# Minibinder design review: gamma-glutamylcyclotransferase

The target is a gamma-glutamylcyclotransferase from Paenibacillaceae.

Target sequence: MYGESGRHTIRVFVYGTLLPGMPNRHIIEPYVRAMQPGRVRGRLLDAGSYPALVLEPAIGLRFVRGNWTDIDADGLPVLDELEEFYGIEEKNDYERVWIRDADEPNHEGWVYVWPTARGYPEAAGDWWPDAASNSRNRS

Starting binder: SLFEILDEIIEEVLEARRRRNPNIDPYFIVRFGRDDDADDDDGPGSRTYRIVVQSGDRVRELRVRSNYSDEEYTRAIRRVLREFL

Predicted complex (target, then binder):
Amino acid sequence: MYGESGRHTIRVFVYGTLLPGMPNRHIIEPYVRAMQPGRVRGRLLDAGSYPALVLEPAIGLRFVRGNWTDIDADGLPVLDELEEFYGIEEKNDYERVWIRDADEPNHEGWVYVWPTARGYPEAAGDWWPDAASNSRNRS
Amino acid sequence: SLFEILDEIIEEVLEARRRRNPNIDPYFIVRFGRDDDADDDDGPGSRTYRIVVQSGDRVRELRVRSNYSDEEYTRAIRRVLREFL
């Protein structure tokens, strides 16, 4: 038997309610090992209390800001269960896409996305914490 | 588990593609969902998952059951994902 002292982490792009200071962050916090800011090509949608991301196959059109987050592999079932909560209303499908950061070619990993916009409007910006806060402040 | 095995094999495929062409875009879509059409199968606690894999114009689909062994997951997933090498 051999053991190897290596990281058992999965890299996930977080852009919504799992960001620091956002409502669901506490659920994954025990599994987080590292984070660094980044952005991906896509459209940020406003579903009310949470966002969704739709990818843009064409390069350079729109971007969504977030954090590349290294989590322990033990946290992956927790993430998958959370994504079912956000995606289970009418469909059991969720998508993980392996993509590269828009600016840093050595940064790549997974992101949870919707296949289509489902009729939801675009968020008011590319950073969900600001977009969610701004919508509440416009009365 | 299914998702850990899927992740491992996808990373193997992406690494192999990069070794063949270091400039290849790693754009690679995996879609997960329950397959409600397969709910007619035996017994509670067994589920069928539909996995759709896409890179470029190539799209492949497989179905796996929640009660597969790790070896069965590995075999099913490798068979499909080798199409993307």
């Amino acid at each position: 038997m051999y053991g190897e002292s290596g990281r058992h982490t999965i890299r996930v792009f977080v852009y919504g309610t799992l960001l620091p200071g956002m409502p669901n962050r506490h659920i994954i916090e025990p599994y987080v090992r590292a984070m660094q800011p980044g952005r991906v090509r896509g459209r940020l949608l406003d579903a009310g209390s949470y966002p969704a991301l739709v990818l843009e196959p064409a390069i350079g059109l729109r971007f969504v800001r977030g954090n590349w987050t290294d989590i322990d592999a033990d946290g992956l079932p927790v993430l998958d269960e959370l994504e079912e909560f956000y995606g289970i209303e009418e469909k059991n499908d969720y998508e993980r896409v392996w993509i590269r950061d828009a600016d840093e070619p050595n940064h790549e990993g997974w992101v949870y996305v919707w296949p289509t916009a489902r009729g939801y409007p675009e968020a008011a910006g590319d950073w969900w914490p600001d977009a969610a806060s701004n919508s509440r402040n416009r009365s | 588990s299914l998702f850990e095995i899927l992740d491992e094999i996808i990373e193997e495929v992406l690494e192999a593609r990069r070794r063949r062409n270091p400039n290849i875009d790693p754009y690679f879509i995996v879609r997960f969902g329950r397959d409600d059409d397969a709910d007619d199968d035996d017994g509670p606690g067994s589920r069928t998952y539909r996995i759709v894999v896409q890179s470029g114009d190539r799209v492949r689909e497989l179905r796996v059951r929640s009660n597969y062994s790790d070896e069965e997951y590995t075999r099913a997933i490798r068979r499909v994902l080798r199409e993307f090498l």

Every structure and binding outcome described here is a computational prediction, not a measurement.

## Trial 1: F32Y

F32Y adds a hydroxyl to Phe32 in the binder's first strand. The starting design has no reliable placement on the target, so Phe32 has no assignable contacts. The edit is expected to hurt and is dropped. The variant cannot be placed reliably either, leaving no contacts to explain the decline.

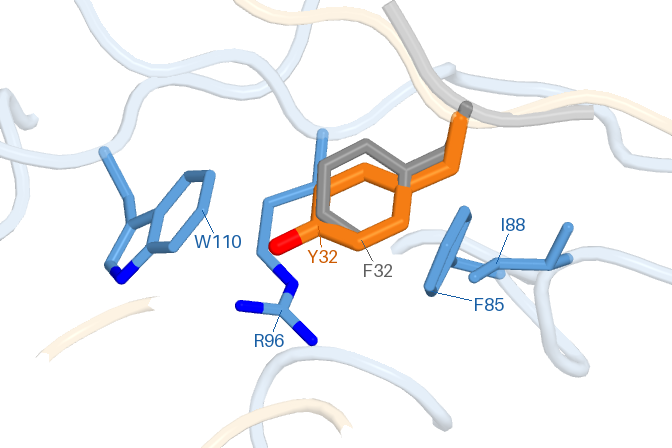
F32Y near target Phe85, Ile88, Arg96 and Trp110, with the old binder laid onto the new pose, the old side chain gray, the new one orange and target residues blue. Each close-up shows one of several predicted models, with close polar atoms joined by dashes; the text goes by what most predictions agree on, which may be fewer bonds.

## Trial 2: I29T

I29T puts a smaller, more polar residue in place of binder Ile29, another strand residue without a defined partner. Predicted affinity is much higher, making this the best design so far. Thr29 rests against target Val97 and Ile99. It keeps the beta-branching that suits a strand, and may fit this surface better than the bulkier isoleucine.

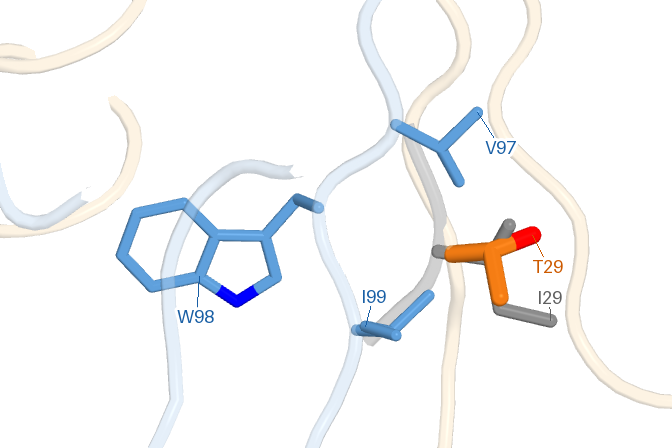
I29T beside target Val97, Trp98 and Ile99, with the old binder laid onto the new pose.

## Trial 3: F28A

F28A removes the ring of binder Phe28, which lies against target Trp98. The edit is predicted to be severely damaging and is discarded. The binder no longer docks convincingly, perhaps because alanine offers too little hydrophobic surface or supports the strand poorly.

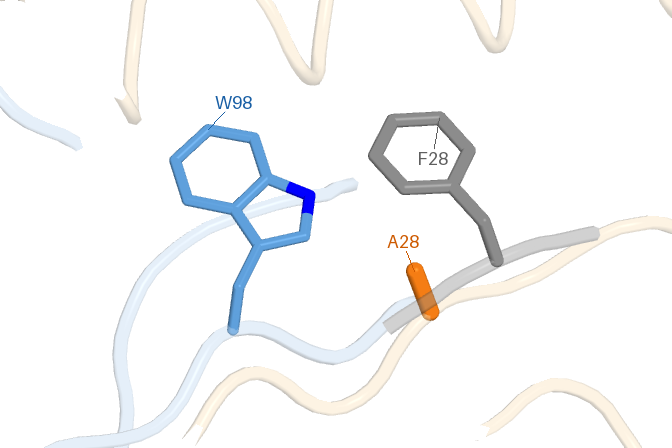
F28A beside target Trp98.

## Trial 4: E8N

In the binder's first helix, E8N shortens and neutralizes Glu8, which contacts target Tyr2. Predicted affinity is far lower, so Glu8 stays. Asn8 only grazes Tyr2, and the binder shifts, separating its Phe3 from target Trp110 and its Phe28 from target Trp98. That wider disruption may matter more than the local loss.

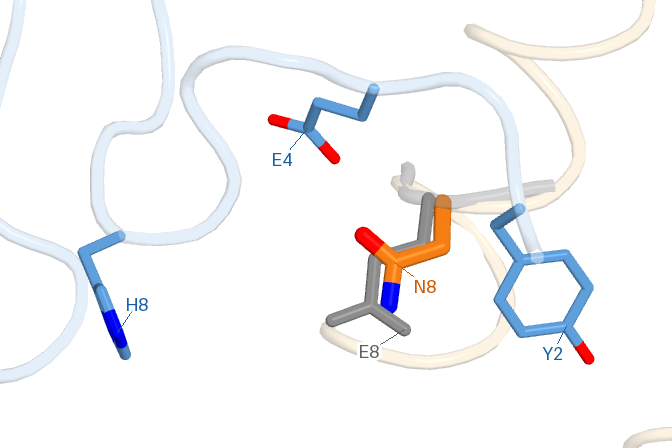
E8N near target Tyr2, Glu4 and His8.

## Trial 5: V30A

V30A trims binder Val30, a strand residue that packs against target Trp98 and shares a backbone hydrogen bond with it. This is expected to hurt badly and is not kept. No dependable binding arrangement remains. Alanine could make the same hydrogen bond, so valine's packing and strand preference probably help hold the backbones together.

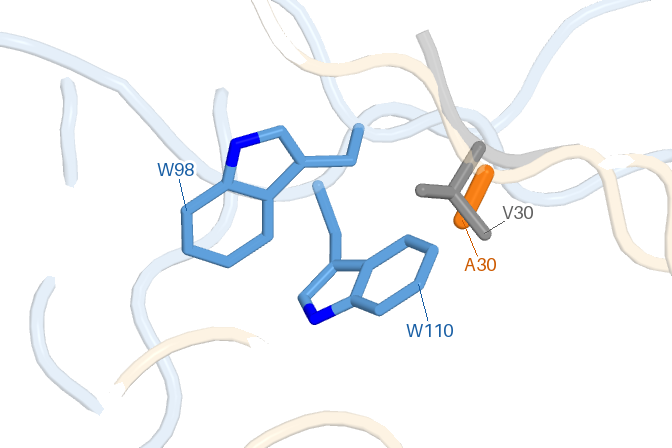
V30A near target Trp98 and Trp110, with the variant laid onto the earlier pose.

## Trial 6: T29F

T29F places an aromatic ring where binder Thr29 meets target Val97 and Ile99. It is predicted to diminish binding sharply, and Thr29 is retained. The binder's placement becomes uncertain, as it is with isoleucine here. Together, the three residues suggest that this position prefers something small or partly polar.

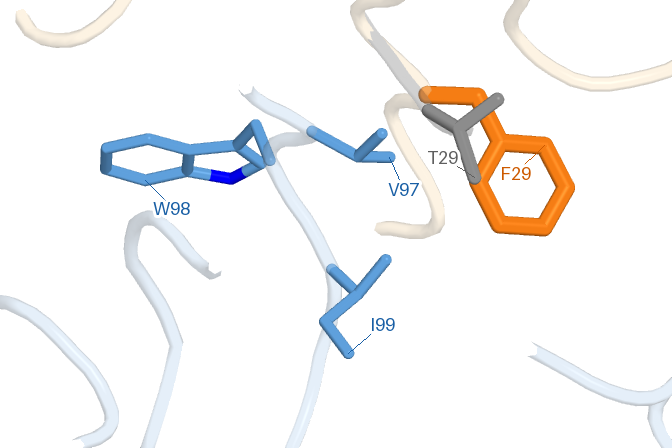
T29F beside target Val97, Trp98 and Ile99, with the variant laid onto the earlier pose.

## Trial 7: E8W+I10L+F32L

E8W+I10L+F32L alters both helix and strand. Binder Glu8 contacts target Tyr2, binder Ile10 touches target Trp98 and Trp110, and binder Phe32 packs against target Arg96 while their backbones hydrogen-bond. The combination is predicted to be highly damaging and is set aside. The complex loses its defined arrangement. Added bulk or reshaped hydrophobic contacts could be responsible, but no edit is isolated.

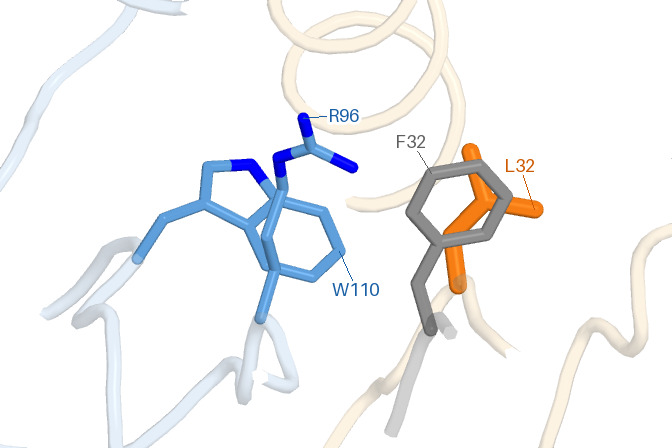
F32L near target Arg96 and Trp110, with the variant laid onto the earlier pose.

## Trial 8: E11L+D25A+P26N

E11L+D25A+P26N changes the binder's helix and following loop. Its Glu11 lies against target Trp98, its Asp25 brushes target Arg100, and its Pro26 backbone hydrogen-bonds to that arginine. Predicted affinity is much lower, and none of the edits is kept. No reliable docking emerges. Losing proline may loosen the loop, though removing either acid could also contribute.

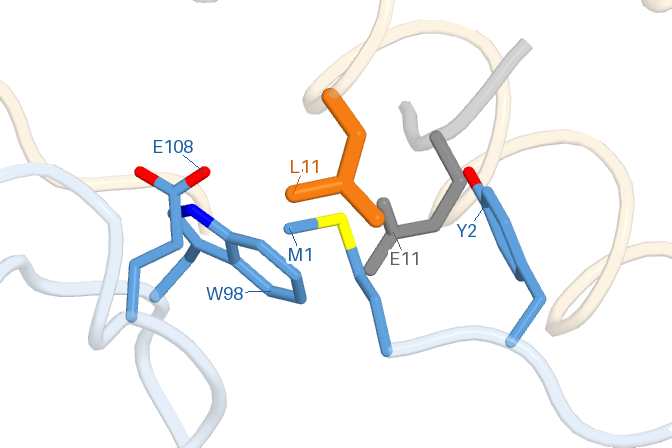
E11L near target Met1, Tyr2, Trp98 and Glu108.

## Trial 9: R17E

R17E reverses the charge of binder Arg17, a helix residue with no persistent target contact. The edit is expected to hurt, so arginine stays. Glu17 also finds no partner, yet binder Phe28 leaves target Trp98, and binder Phe32 loses its backbone hydrogen bond with target Arg96. The effect seems indirect, possibly through how the helix sits against the binder's own strand.

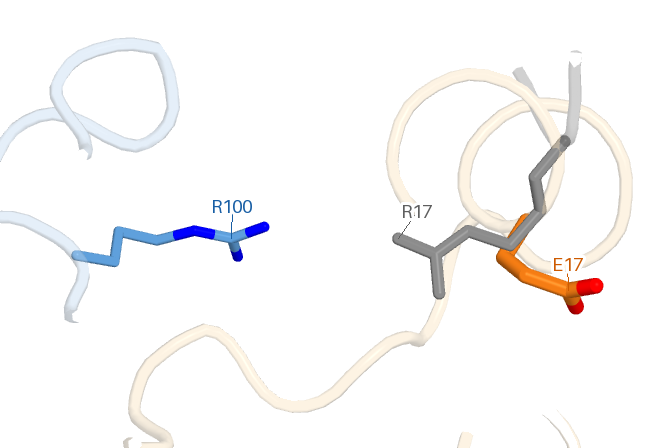
R17E with target Arg100.

## Trial 10: D7N+Y27D+G33R

D7N+Y27D+G33R spans helix, loop and strand. Binder Asp7 touches target Ile10 and Trp110, hydrogen-bonding to the latter. Binder Tyr27 leans on target Arg100, while binder Gly33 has no stable partner. The set is predicted to boost binding and becomes the best design so far.

Asn7 keeps the Ile10 contact and the hydrogen bond. Asp27 forms a salt bridge with Arg100, and Arg33 packs against target Glu95 and forms another. Better charge matching is a plausible reason, although the gain belongs to the edits jointly.

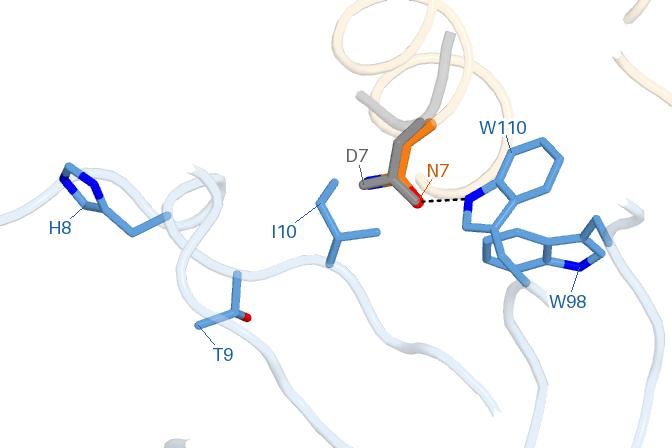
D7N among target His8, Thr9, Ile10, Trp98 and Trp110.

## Trial 11: P44K

P44K replaces binder Pro44, a loop residue away from the target. The edit is predicted to be tolerated but brings no clear gain and is not adopted. Lys44 makes no lasting contact either, which probably explains the indifference.

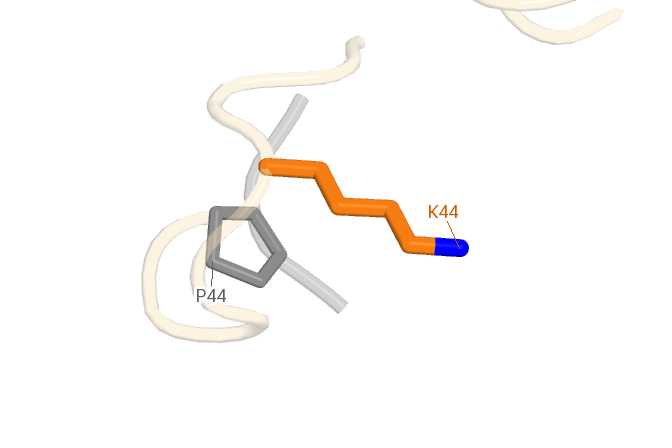
P44K, with no target residue close enough to draw.

## Trial 12: E11Q

E11Q neutralizes binder Glu11 where the helix meets target Trp98. Predicted affinity is essentially unchanged, and Glu11 remains. Gln11 preserves the contact, suggesting that the side chain's shape matters more here than its charge.

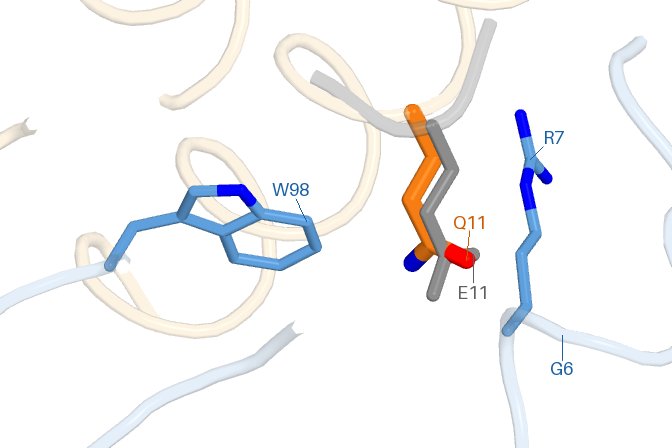
E11Q near target Gly6, Arg7 and Trp98.

## Trial 13: D27P

D27P puts proline in place of binder Asp27, which forms a salt bridge with target Arg100. It is expected neither to help nor to hurt, and is not carried forward. Pro27 only skims Arg100, and binder Phe28 loses its packing against target Trp98. The salt bridge appears dispensable, unless proline compensates by stiffening the loop.

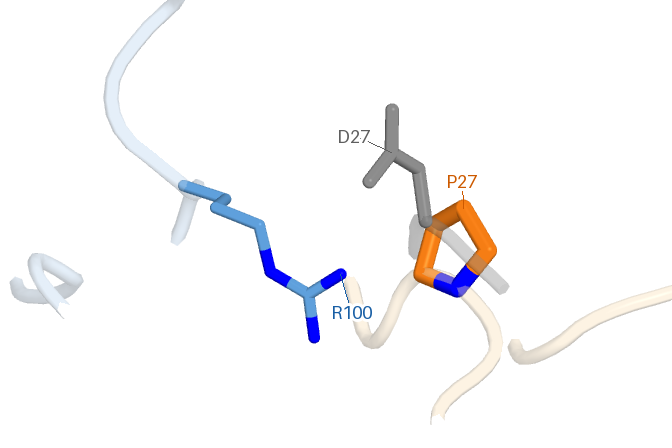
D27P beside target Arg100.

## Trial 14: R18V

R18V replaces binder Arg18, a helix residue that forms a salt bridge with target Glu108 while lying near the like-charged target Arg100. The edit is predicted to diminish binding and is rejected. Val18 has no consistent target contact, and binder Phe28 again parts from target Trp98. The attraction to Glu108 likely outweighs any repulsion from Arg100.

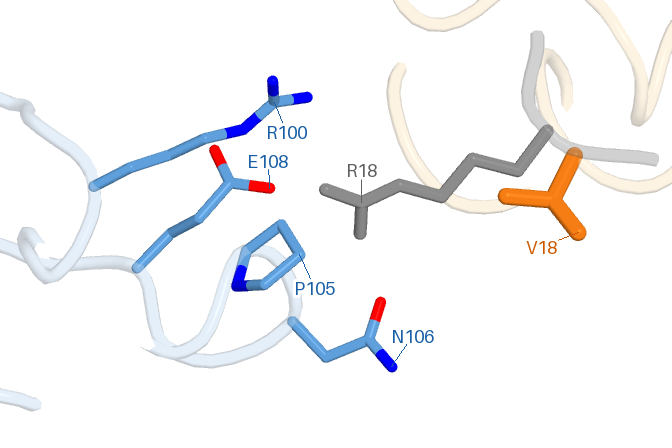
R18V near target Arg100, Pro105, Asn106 and Glu108.

## Trial 15: E4V+E8D+R33V

E4V+E8D+R33V changes three charged binder residues. Glu4 contacts target Leu76, Glu8 now has no regular partner, and Arg33 packs and pairs with target Glu95. The combination is predicted to be tolerated, leaving the best design so far unchanged.

Val4 and Asp8 make only glancing contact with target Leu76 and His8, respectively. Val33 still touches Glu95, without the salt bridge. That bridge may be optional, though opposing effects could cancel.

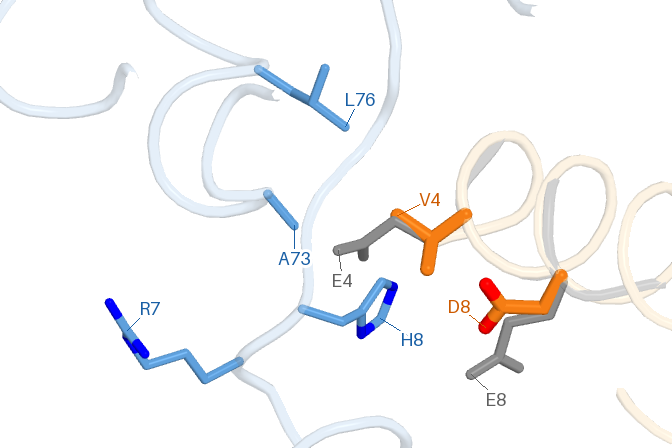
E4V+E8D near target Arg7, His8, Ala73 and Leu76.

## Trial 16: L6S+D25S+D27L

L6S+D25S+D27L affects the helix and loop. Binder Leu6 sits against target Trp110. Binder Asp25 and Asp27 both form salt bridges with target Arg100, and Asp25 adds a backbone hydrogen bond to it. Predicted affinity is far lower, and the edits are dropped.

Ser6 and Ser25 have no lasting hold on the target, while Leu27 meets target Ala58 instead. Since proline can replace Asp27, likelier causes include losing both acids together or losing Leu6's hydrophobic contact. Leucine at 27 may also fit poorly.

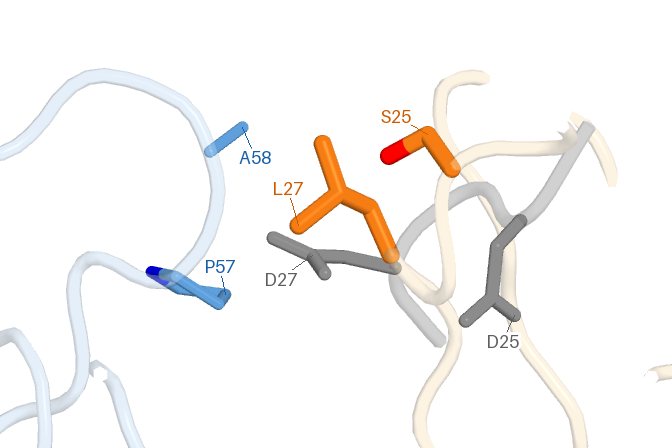
D25S+D27L near target Pro57 and Ala58, with the old binder laid onto the new pose.

## Trial 17: F28V

F28V substitutes a smaller, branched side chain for binder Phe28, which rests against target Trp98. The edit is predicted to be advantageous and is kept. Val28 touches target Trp98 and Ile99 only lightly, so contacts do not explain the gain. Given the steep predicted loss with alanine in an earlier design, this position may need a hydrophobic, strand-favoring residue more than it needs a ring.

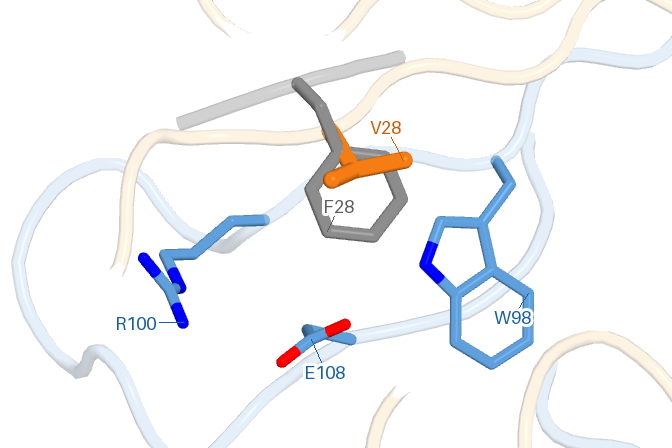
F28V near target Trp98, Arg100 and Glu108.

## The resulting design

The best design overall carries D7N+Y27D+F28V+I29T+G33R. Its predicted affinity is much higher than the starting design's, and its interface is modelled with confidence.

Final binder: SLFEILNEIIEEVLEARRRRNPNIDPDVTVRFRRDDDADDDDGPGSRTYRIVVQSGDRVRELRVRSNYSDEEYTRAIRRVLREFL

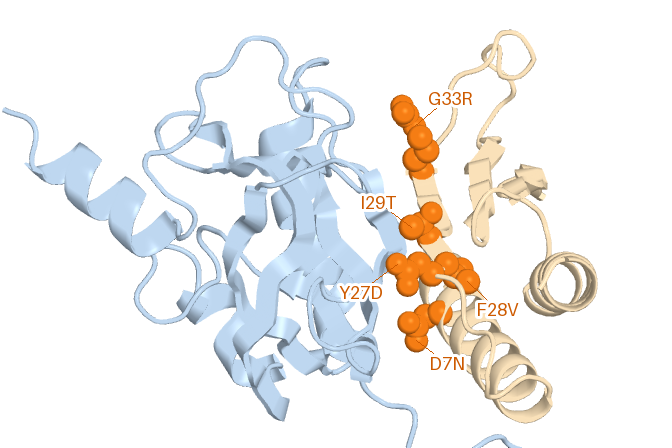
The whole final complex, with the target pale blue, the binder pale orange and side chains that differ from the start as orange spheres.

## What the predictions favor

The predictions favor a binder strand paired with the target's, through backbone hydrogen bonds from binder Val30 to target Trp98 and from binder Phe32 to target Arg96. Compact, beta-branched residues suit binder positions 28 to 30, with Thr29, against target Ile99, giving the largest predicted gain.

Alongside, the binder's first helix covers a largely hydrophobic patch. Its Phe3, Leu6 and Ile10 meet target Trp110, and its Ile10, Glu11 and Leu14 meet target Trp98. Binder Phe3 also reaches target Ile10, Leu76 and Arg96. This face is mostly nonpolar, with a hydrogen-bonding residue at 7 for Trp110 and either glutamate or glutamine at 11.

Complementary charges surround this core. Binder Arg18 pairs with target Glu108, binder Asp25 and Asp27 with target Arg100, binder Arg31 and Arg33 with target Glu95, and binder Arg34 with target Glu84. Arg18 looks worth preserving, whereas the bridges at 27 and 33 appear replaceable and those at 31 and 34 are untested.

In the binder, the predictions argue against alanine at 28 or 30, larger hydrophobic residues at 29, asparagine at 8, glutamate at 17 and valine at 18. Tyrosine at 32 is disfavored too, though only tested in the starting design. Stripping Leu6 and both loop acids together is also expected to hurt badly.